# Mutating an antibody Fv against thiosulfate sulfurtransferase like domain containing 1

The target is thiosulfate sulfurtransferase like domain containing 1, from Leporidae: MAGGARAPSSAPTVSLPELRSLLAAGRARLFDVRSREEAAAGTIPGALNIPVSELESALQMEPAAFQARYSAQKPTLEEENLVFFCQMGRRGSQAAQLARKLGYTGARNYAGAYREWLEQQG

The starting design is an antibody Fv, numbered sequentially along each chain: VH: QVQLQESGPGLVKPSETLSLTCAVSGHSINSGDFWGWIRQPPGRGLEWIGSIYNLGITSTNPSLKSRATISVDTSKNQFSLKLNSVTAADTAVYYCARIHRAYLNLDYWGQGTLVTVSS VL: DIQLTQSPSFLSASVGDRVTIICRASQGIDNTLAWYQQKPGKAPKLLIYAVDKLQSGVPSRFSGSGSGTEFTLTISSLQPEDFATYYCQQHEDGTITFGQGTKVEIK

Here is the predicted structure of the unmutated complex.
């Protein structure tokens, strides 16, 4: 399963404590895969919103096109902590699986999702 | 505790605009939760009309999107529905509700107000 | 567009019966599925949220389960006060859909 093979049933996950640690160290890139409407109503600080419906196209763009569209650097295949999340976990799992299929072996799902972030933040 | 109360005319003439306001008490409309309008024609099921997810961001049922406008007045802690060009098919009980920001359910509902569209 | 279809549309049962209502989504949905009870002349009341979480003040005879495209509301022992119409609801991508409802009548 090396080099971009995807897990058959689910993507690897990251817990809230680990996510907090990675974010504090500046070692994770966080992707909100909810709709633009959902993300505009609030997101995890520092997250880039790429709706899951356009994620495959986004990850296949040339880096310059990605930068132009999302105002952020396109992740490289070697990045270790590409964390995807949605509201309740389903779309985040889908996103992480897709990214891994495209060769982003550092992709993981924050399964607690925005729901958990809101409940535990504070 | 959160309380919601619909208000507005109970009778609207065909082709005119149905206009309703939901007063929210016990909770700030700015709190980060979301707010929705739902209707129920007599003897029929529930139909979502639209929601406001941010003070400036709305989503509306595609079947109503050309006619429905949802707005908010933060100074009065209220949100509103306008439905243009009504017909008899728009006769329904209209509910406002709070949408929980984390779980996205409708945990608080107004008591509902019947709006009849008739000449 | 996500559609929710409930089965059955009508159900007649005796006090004490175990009642099961199914909600099927036209495609896989997130775990936002909620269940509401509505009595005649009243606003809907939230029973279950996030598929299987019981709302405060709701009797423990109510439970929810499911994932993906199929979700279930169960009343373990039907009581006279459970005569009502039940609705499922999902919320994904800023869009809310209700099932068509299940009317539960007491025999």
């Amino acid at each position: 399963m090396a080099g971009g093979a995807r897990a058959p049933s689910s993507a690897p996950t990251v817990s809230l404590p680990e996510l907090r640690s990675l974010l504090a160290a500046g070692r994770a890139r966080l992707f909100d895969v909810r709709s633009r409407e959902e993300a505009a109503a609030g997101t995890i600080p520092g997250a880039l919103n790429i709706p899951v419906s356009e994620l495959e196209s986004a990850l296949q763009m040339e880096p310059a096109a990605f930068q132009a569209r999302y105002s952020a650097q396109k992740p490289t295949l070697e990045e270790e902590n590409l964390v995807f999340f949605c509201q309740m976990g389903r779309r985040g799992s889908q996103a992480a699986q897709l990214a891994r299929k495209l060769g982003y072996t550092g992709a993981r799902n924050y399964a607690g999702a925005y729901r958990e972030w809101l409940e535990q933040q504070g | 505790q959160v309380q919601l109360q619909e208000s507005g005319p109970g009778l609207v003439k065909p082709s005119e605009t149905l206009s309703l306001t939901c007063a929210v008490s016990g909770h700030s409309i700015n709190s980060g939760d979301f707010w929705g309008w739902i209707r129920q024609p007599p003897g029929r099921g529930l139909e979502w009309i639209g929601s406001i997810y941010n003070l400036g961001i709305t989503s509306t049922n595609p079947s109503l999107k050309s006619r429905a406008t949802i707005s908010v007045d933060t100074s009065k802690n209220q949100f509103s529905l306008k439905l243009n060009s009504v017909t008899a098919a728009d006769t329904a009980v209209y509910y406002c509700a709070r949408i929980h920001r984390a779980y996205l359910n409708l945990d608080y509902w107004g008591q509902g107000t019947l709006v009849t569209v008739s000449s | 567009d996500i559609q929710l279809t409930q089965s059955p549309s009508f159900l007649s049962a005796s006090v004490g019966d175990r009642v099961t209502i199914i909600c099927r989504a036209s495609q896989g949905i997130d775990n936002t599925l909620a269940w509401y009870q509505q009595k005649p002349g009243k606003a809907p009341k939230l029973l279950i949220y996030a598929v299987d979480k019981l709302q405060s003040g709701v009797p423990s005879r109510f439970s929810g389960s499911g994932s993906g495209t199929e979700f279930t509301l169960t009343i373990s022992s039907l009581q006279p006060e459970d005569f009502a119409t039940y609705y499922c609801q999902q919320h994904e991508d800023g869009t809310i859909t209700f099932g068509q409802g299940t009317k539960v009548e007491i025999k």

Every structure and binding outcome below is a computed prediction from modeled complexes of target and binder, not a measurement.

## Trial 1: VH R101M

The VH R101M variant is predicted to bind less strongly than the working design, which at this point is the starting Fv. R101 sits in CDR-H3, where its backbone hydrogen-bonds to the target's Q87 and its side chain packs against the target's L118. With M101, the model settles on no reliable placement. Methionine can also pack on leucine, so the lost positive charge may matter, though the contacts do not prove it. R101 stays.

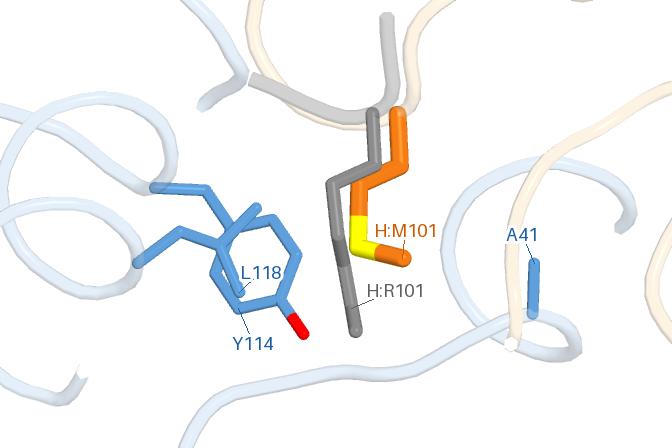
Close-up of VH R101M near target residues A41, Y114 and L118, with the old side chain in gray, the new one in orange and the target's residues in blue. Dashes in these pictures mark polar contacts in a single prediction; a bond that most other predictions lack is treated as absent in the text.

## Trial 2: VH Y103F with VL I29Y

It is VH Y103F with VL I29Y that is being evaluated, and the resulting binder is predicted to be looser than the working design. In CDR-H3, Y103 packs on the target's M88, R115 and E119 and hydrogen-bonds to E119. In CDR-L1, I29 makes only slight contact with the target's R90. Neither new residue is placed reliably. Phenylalanine keeps the ring but lacks the hydroxyl, a plausible cost beside E119, yet the pair cannot be separated. Both mutations are dropped.

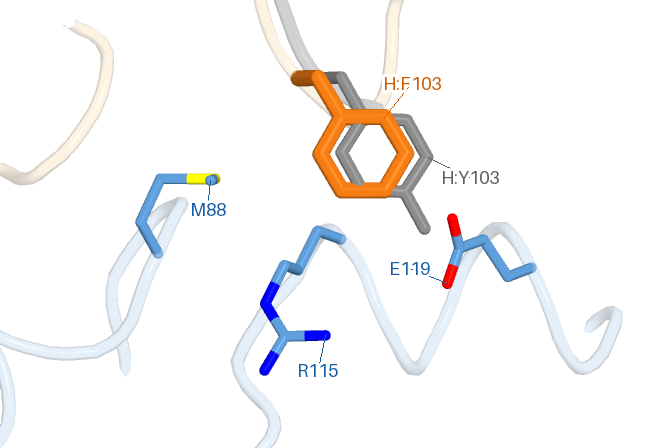
Close-up of VH Y103F near target residues M88, R115 and E119.

## Trial 3: VL G94P

Summary line: VL G94P and predicted binding to the target. Direction: downward. G94, in CDR-L3, lies near the target's E38 and touches it only lightly. The model gives P94 no dependable position. Glycine is flexible and proline is rigid, so the loop may no longer adopt the shape it needs; this is an inference. The working design keeps G94.

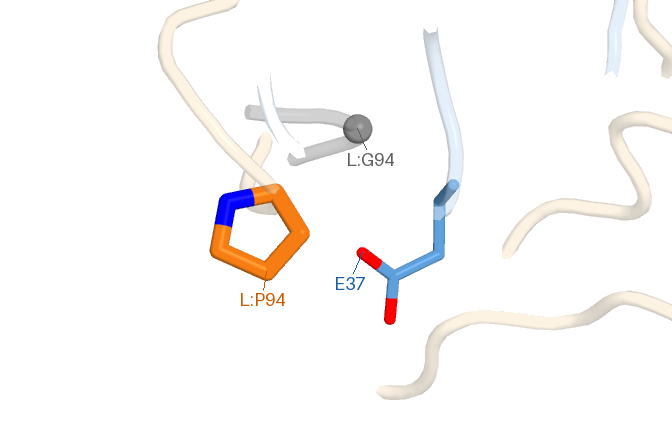
Close-up of VL G94P near target residue E37.

## Trial 4: VL N31K

What VL N31K does, basically, is leave predicted binding as it was. N31 is in CDR-L1 and grazes the target's M88; K31 does the same. Exchanging a neutral polar side chain for a longer, charged one probably matters little here because so little contact is at stake. With no gain, N31 is retained.

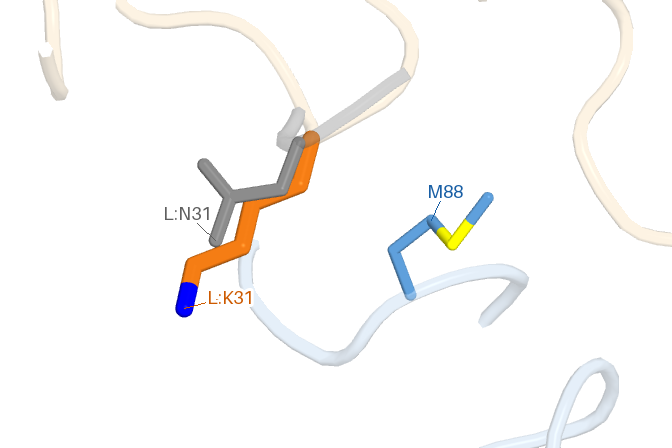
Close-up of VL N31K near target residue M88.

## Trial 5: VH L104G

The VH L104G variant is predicted to bind less strongly than the working design. L104, in CDR-H3, packs its side chain on the target's Q87. Glycine has no side chain to do this, and the model finds no trustworthy pose for it. The likely cost is lost packing, perhaps with added loop flexibility. L104 remains in the working design.

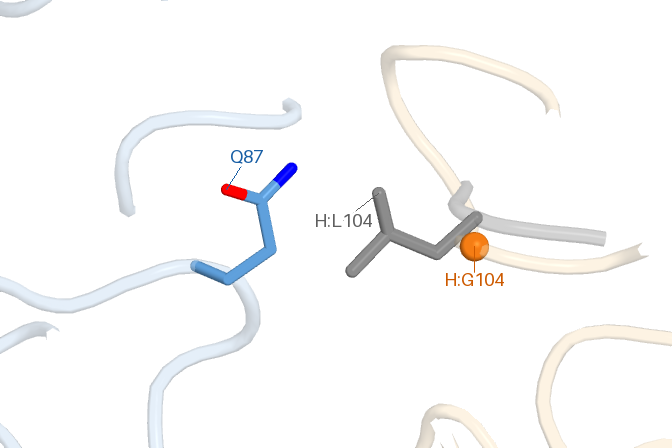
Close-up of VH L104G near target residue Q87.

## Trial 6: VH R101Y with VL T32F

It is VH R101Y with VL T32F that is being evaluated, and the resulting binder is, by prediction, looser than the working design. R101 again starts with its backbone hydrogen bond to the target's Q87 and its packing on L118; T32, in CDR-L1, only brushes M88. Neither replacement is confidently placed. Tyrosine, like the methionine of Trial 1, lacks arginine's positive charge, which may be part of the reason, but T32F could also contribute. Neither mutation is kept.

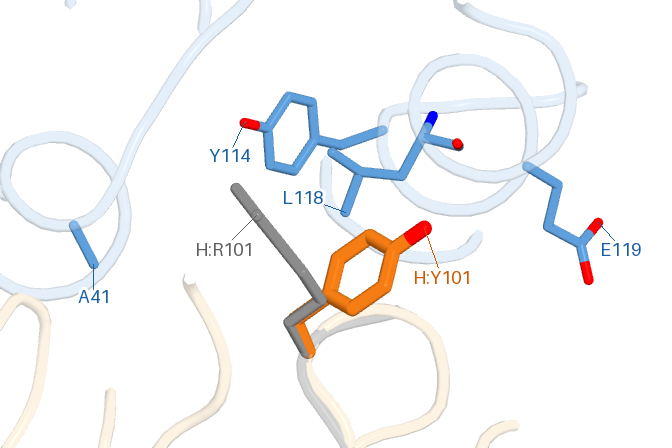
Close-up of VH R101Y, laid onto the earlier design's pose, near target residues A41, Y114, L118 and E119.

## Trial 7: VL I29K

Summary line: VL I29K and predicted binding to the target. Direction: downward. I29 touches the target's R90 slightly, and K29 has no clear placement. Lysine brings a positive charge toward an arginine, so repulsion is a reasonable inference. Trial 2 put a neutral tyrosine here and also fell, but alongside another mutation, so it neither supports nor refutes this. I29 stays.

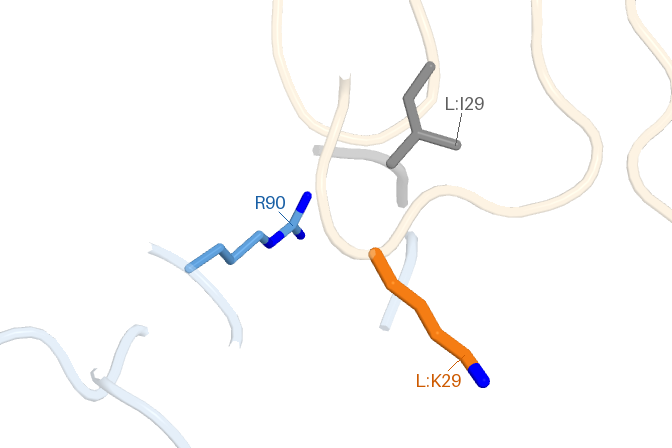
Close-up of VL I29K near target residue R90.

## Trial 8: VH G32R with VL D93N

What VH G32R with VL D93N does, basically, is boost predicted binding. In CDR-L3, D93 forms a salt bridge with the target's R91 but also sits close to E38, which shares its negative charge. N93 hydrogen-bonds to R91, packs on S35 and makes a backbone hydrogen bond to E38. Relief of repulsion may outweigh the lost salt bridge. Position 32, in CDR-H1, has no steady target contact before or after, but its share of the gain is untested. Both mutations enter the working design.

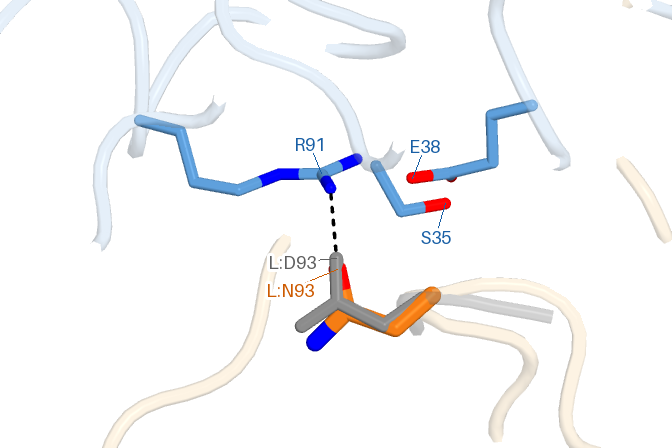
Close-up of VL D93N near target residues S35, E38 and R91.

## Trial 9: VL G94L

The VL G94L variant is predicted to bind far more strongly than the working design. G94 merely skims the target's S35 and E38, whereas L94 packs on E37 and E38. Leucine supplies a side chain where there was none, and the carbon portions of the glutamates can pack against it. The gain comes even though VH F34 loses its packing on A41. L94 is carried forward.

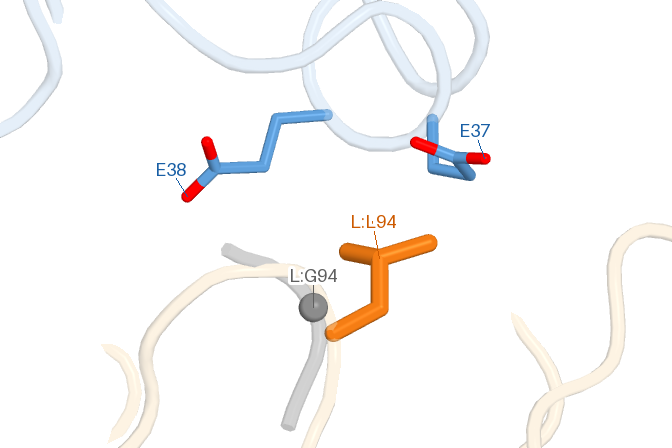
Close-up of VL G94L near target residues E37 and E38.

## Trial 10: VH I57V with VH Y103N

It is VH I57V with VH Y103N that is being evaluated, and the resulting binder is predicted to be looser than the working design. I57, in CDR-H2, packs on the target's A41; the smaller V57 only grazes A40. N103 keeps the hydrogen bond to E119 but loses tyrosine's packing on M88, R115 and E119. VL N31 and T32 gain packing on M88, while VL E92 loses its packing on R91. Lost bulk is the likely theme, but the two mutations are not separated. Both are dropped.

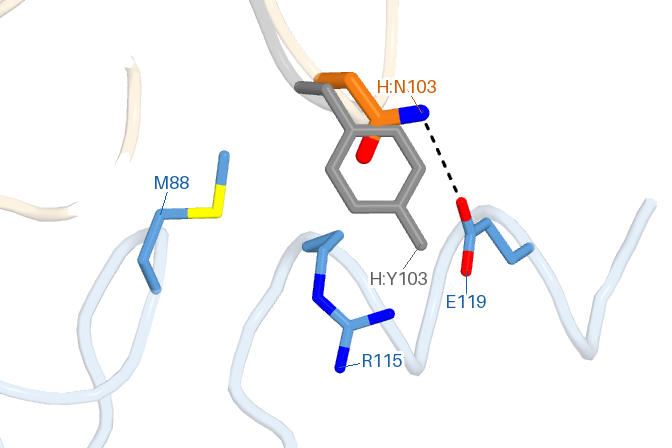
Close-up of VH Y103N near target residues M88, R115 and E119.

## Trial 11: VH N54R

Summary line: VH N54R and predicted binding to the target. Direction: none. In CDR-H2, the side chain of N54 hydrogen-bonds to the backbone of the target's A41. R54 gives that up for light contact with A41 and G42. The lost bond has no visible cost in the prediction, and the contacts do not say why. N54 is retained.

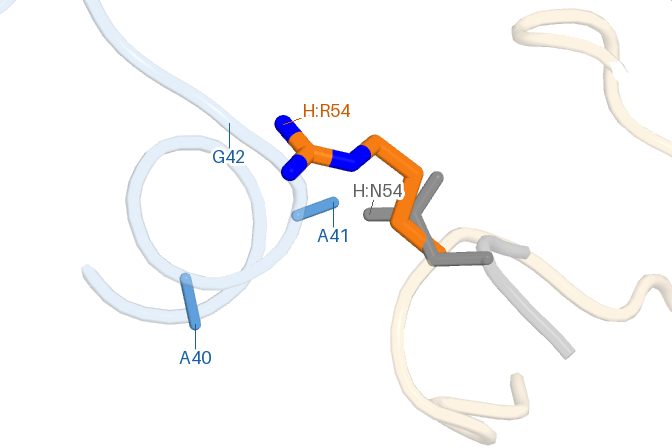
Close-up of VH N54R near target residues A40, A41 and G42.

## Trial 12: VH I57R

What VH I57R does, basically, is leave predicted binding as it was. I57 packs on the target's A41, while R57 only touches A40 lightly. Neighboring VH Y53 now packs on A41, which may compensate for the lost contact. I57 stays in the working design.

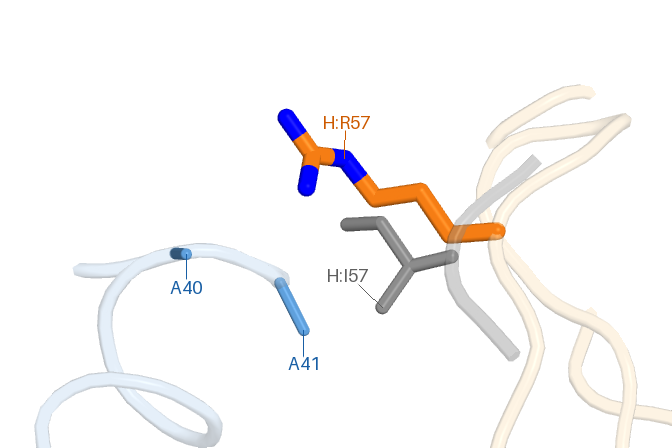
Close-up of VH I57R near target residues A40 and A41.

## Trial 13: VL E92L

The VL E92L variant is predicted to bind more strongly than the working design. E92, in CDR-L3, packs on the target's R91; L92 makes only faint contact with E38 and R91. The new contacts appear at VL D30, whose side chain gains hydrogen bonds to the backbone of Q87 and G89 and packs on R91. Removing a negative charge near E38 may also help. L92 is carried forward.

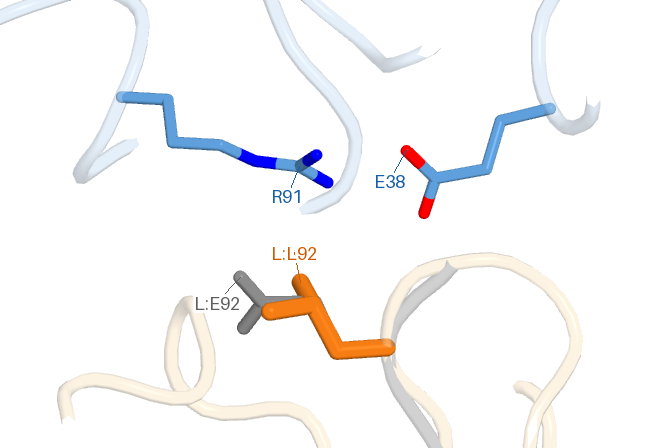
Close-up of VL E92L near target residues E38 and R91.

## Trial 14: VH L55R

It is VH L55R that is being evaluated, and the resulting binder is predicted to be as tight as the working design. L55, in CDR-H2, has no steady target contact. The side chain of R55 hydrogen-bonds to the backbone of the target's A40, and that of VH R101 gains a similar bond to L118. These additions bring no predicted benefit; perhaps exposed polar groups gain little by leaving water. L55 is kept.

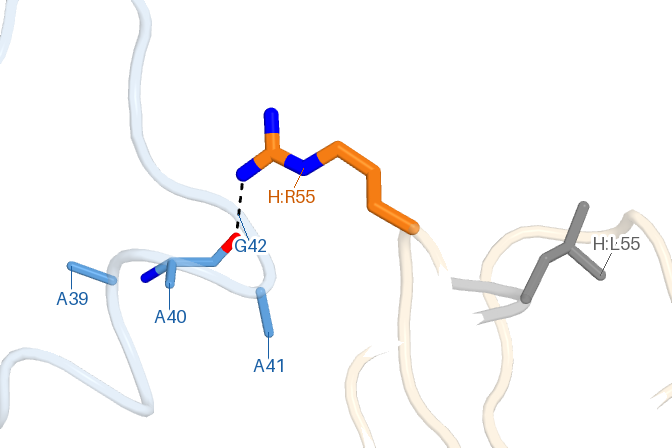
Close-up of VH L55R, with the old binder laid onto the new pose, near target residues A39, A40, A41 and G42.

## Trial 15: VL N93F

Summary line: VL N93F and predicted binding to the target. Direction: steeply downward. N93 holds a backbone hydrogen bond to the target's E38. The model cannot place F93 with confidence. Phenylalanine is much larger than asparagine and its side chain cannot hydrogen-bond, so it probably fits this polar spot poorly. N93 stays.

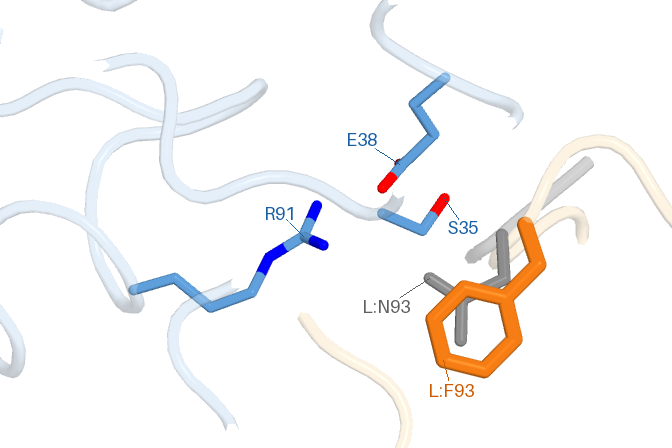
Close-up of VL N93F near target residues S35, E38 and R91.

## Trial 16: VH N54H

What VH N54H does, basically, is reduce predicted binding by a large margin. N54 packs on the target's A41 and its side chain hydrogen-bonds to that residue's backbone; H54 barely reaches A41. VL L92 and N93 gain packing on R91 and S35. Trial 11 lost the same hydrogen bond at no predicted cost, so that loss alone does not explain the fall. N54 is retained.

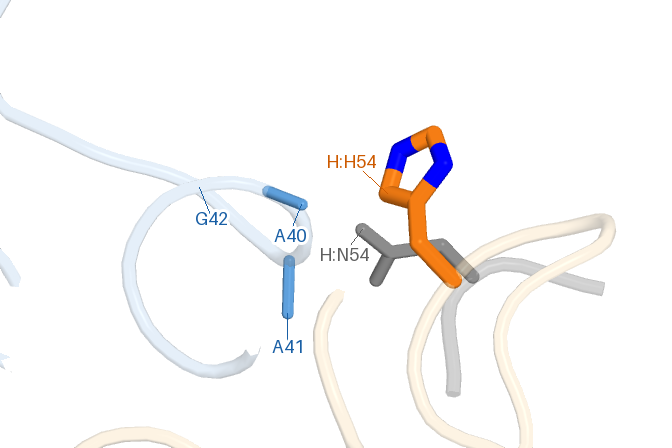
Close-up of VH N54H near target residues A40, A41 and G42.

## The final design

The best design overall is the one from Trial 13, carrying VH G32R and VL D93N, G94L and E92L. It is predicted to bind far more strongly than the starting Fv: VH: QVQLQESGPGLVKPSETLSLTCAVSGHSINSRDFWGWIRQPPGRGLEWIGSIYNLGITSTNPSLKSRATISVDTSKNQFSLKLNSVTAADTAVYYCARIHRAYLNLDYWGQGTLVTVSS VL: DIQLTQSPSFLSASVGDRVTIICRASQGIDNTLAWYQQKPGKAPKLLIYAVDKLQSGVPSRFSGSGSGTEFTLTISSLQPEDFATYYCQQHLNLTITFGQGTKVEIK

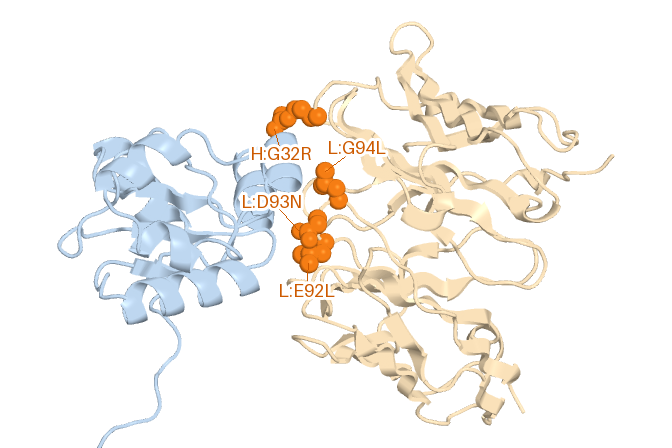
The whole final complex, with the target in pale blue, the binder in pale orange and the side chains that differ from the start as orange spheres.

## What this target wants from a binder

The predictions favor a CDR-L3 that suits the target's acidic E37 and E38. Position 94 wants a nonpolar side chain that can pack on both glutamates, as leucine does, and not rigid proline. Position 93 favors small, polar asparagine over bulky phenylalanine. Leucine beats glutamate at 92. Negative charge near E38 is best avoided, though the evidence at 93 comes from a paired trial.

In CDR-L1, D30 deserves protection: it pairs with R91 and hydrogen-bonds along the backbone from Q87 to R90. Lysine is unwelcome at 29, beside R90, but tolerated at 31.

In CDR-H3, L104 should keep its side chain against Q87, and R101 should stay arginine. Y103 appears to need both its ring and its hydroxyl, although both of its trials included a second mutation. CDR-H2 is more forgiving, since arginine is neutral at 54, 55 and 57, but histidine at 54 is predicted to be costly. Finally, a new contact is not a guarantee of tighter predicted binding, as L55R shows.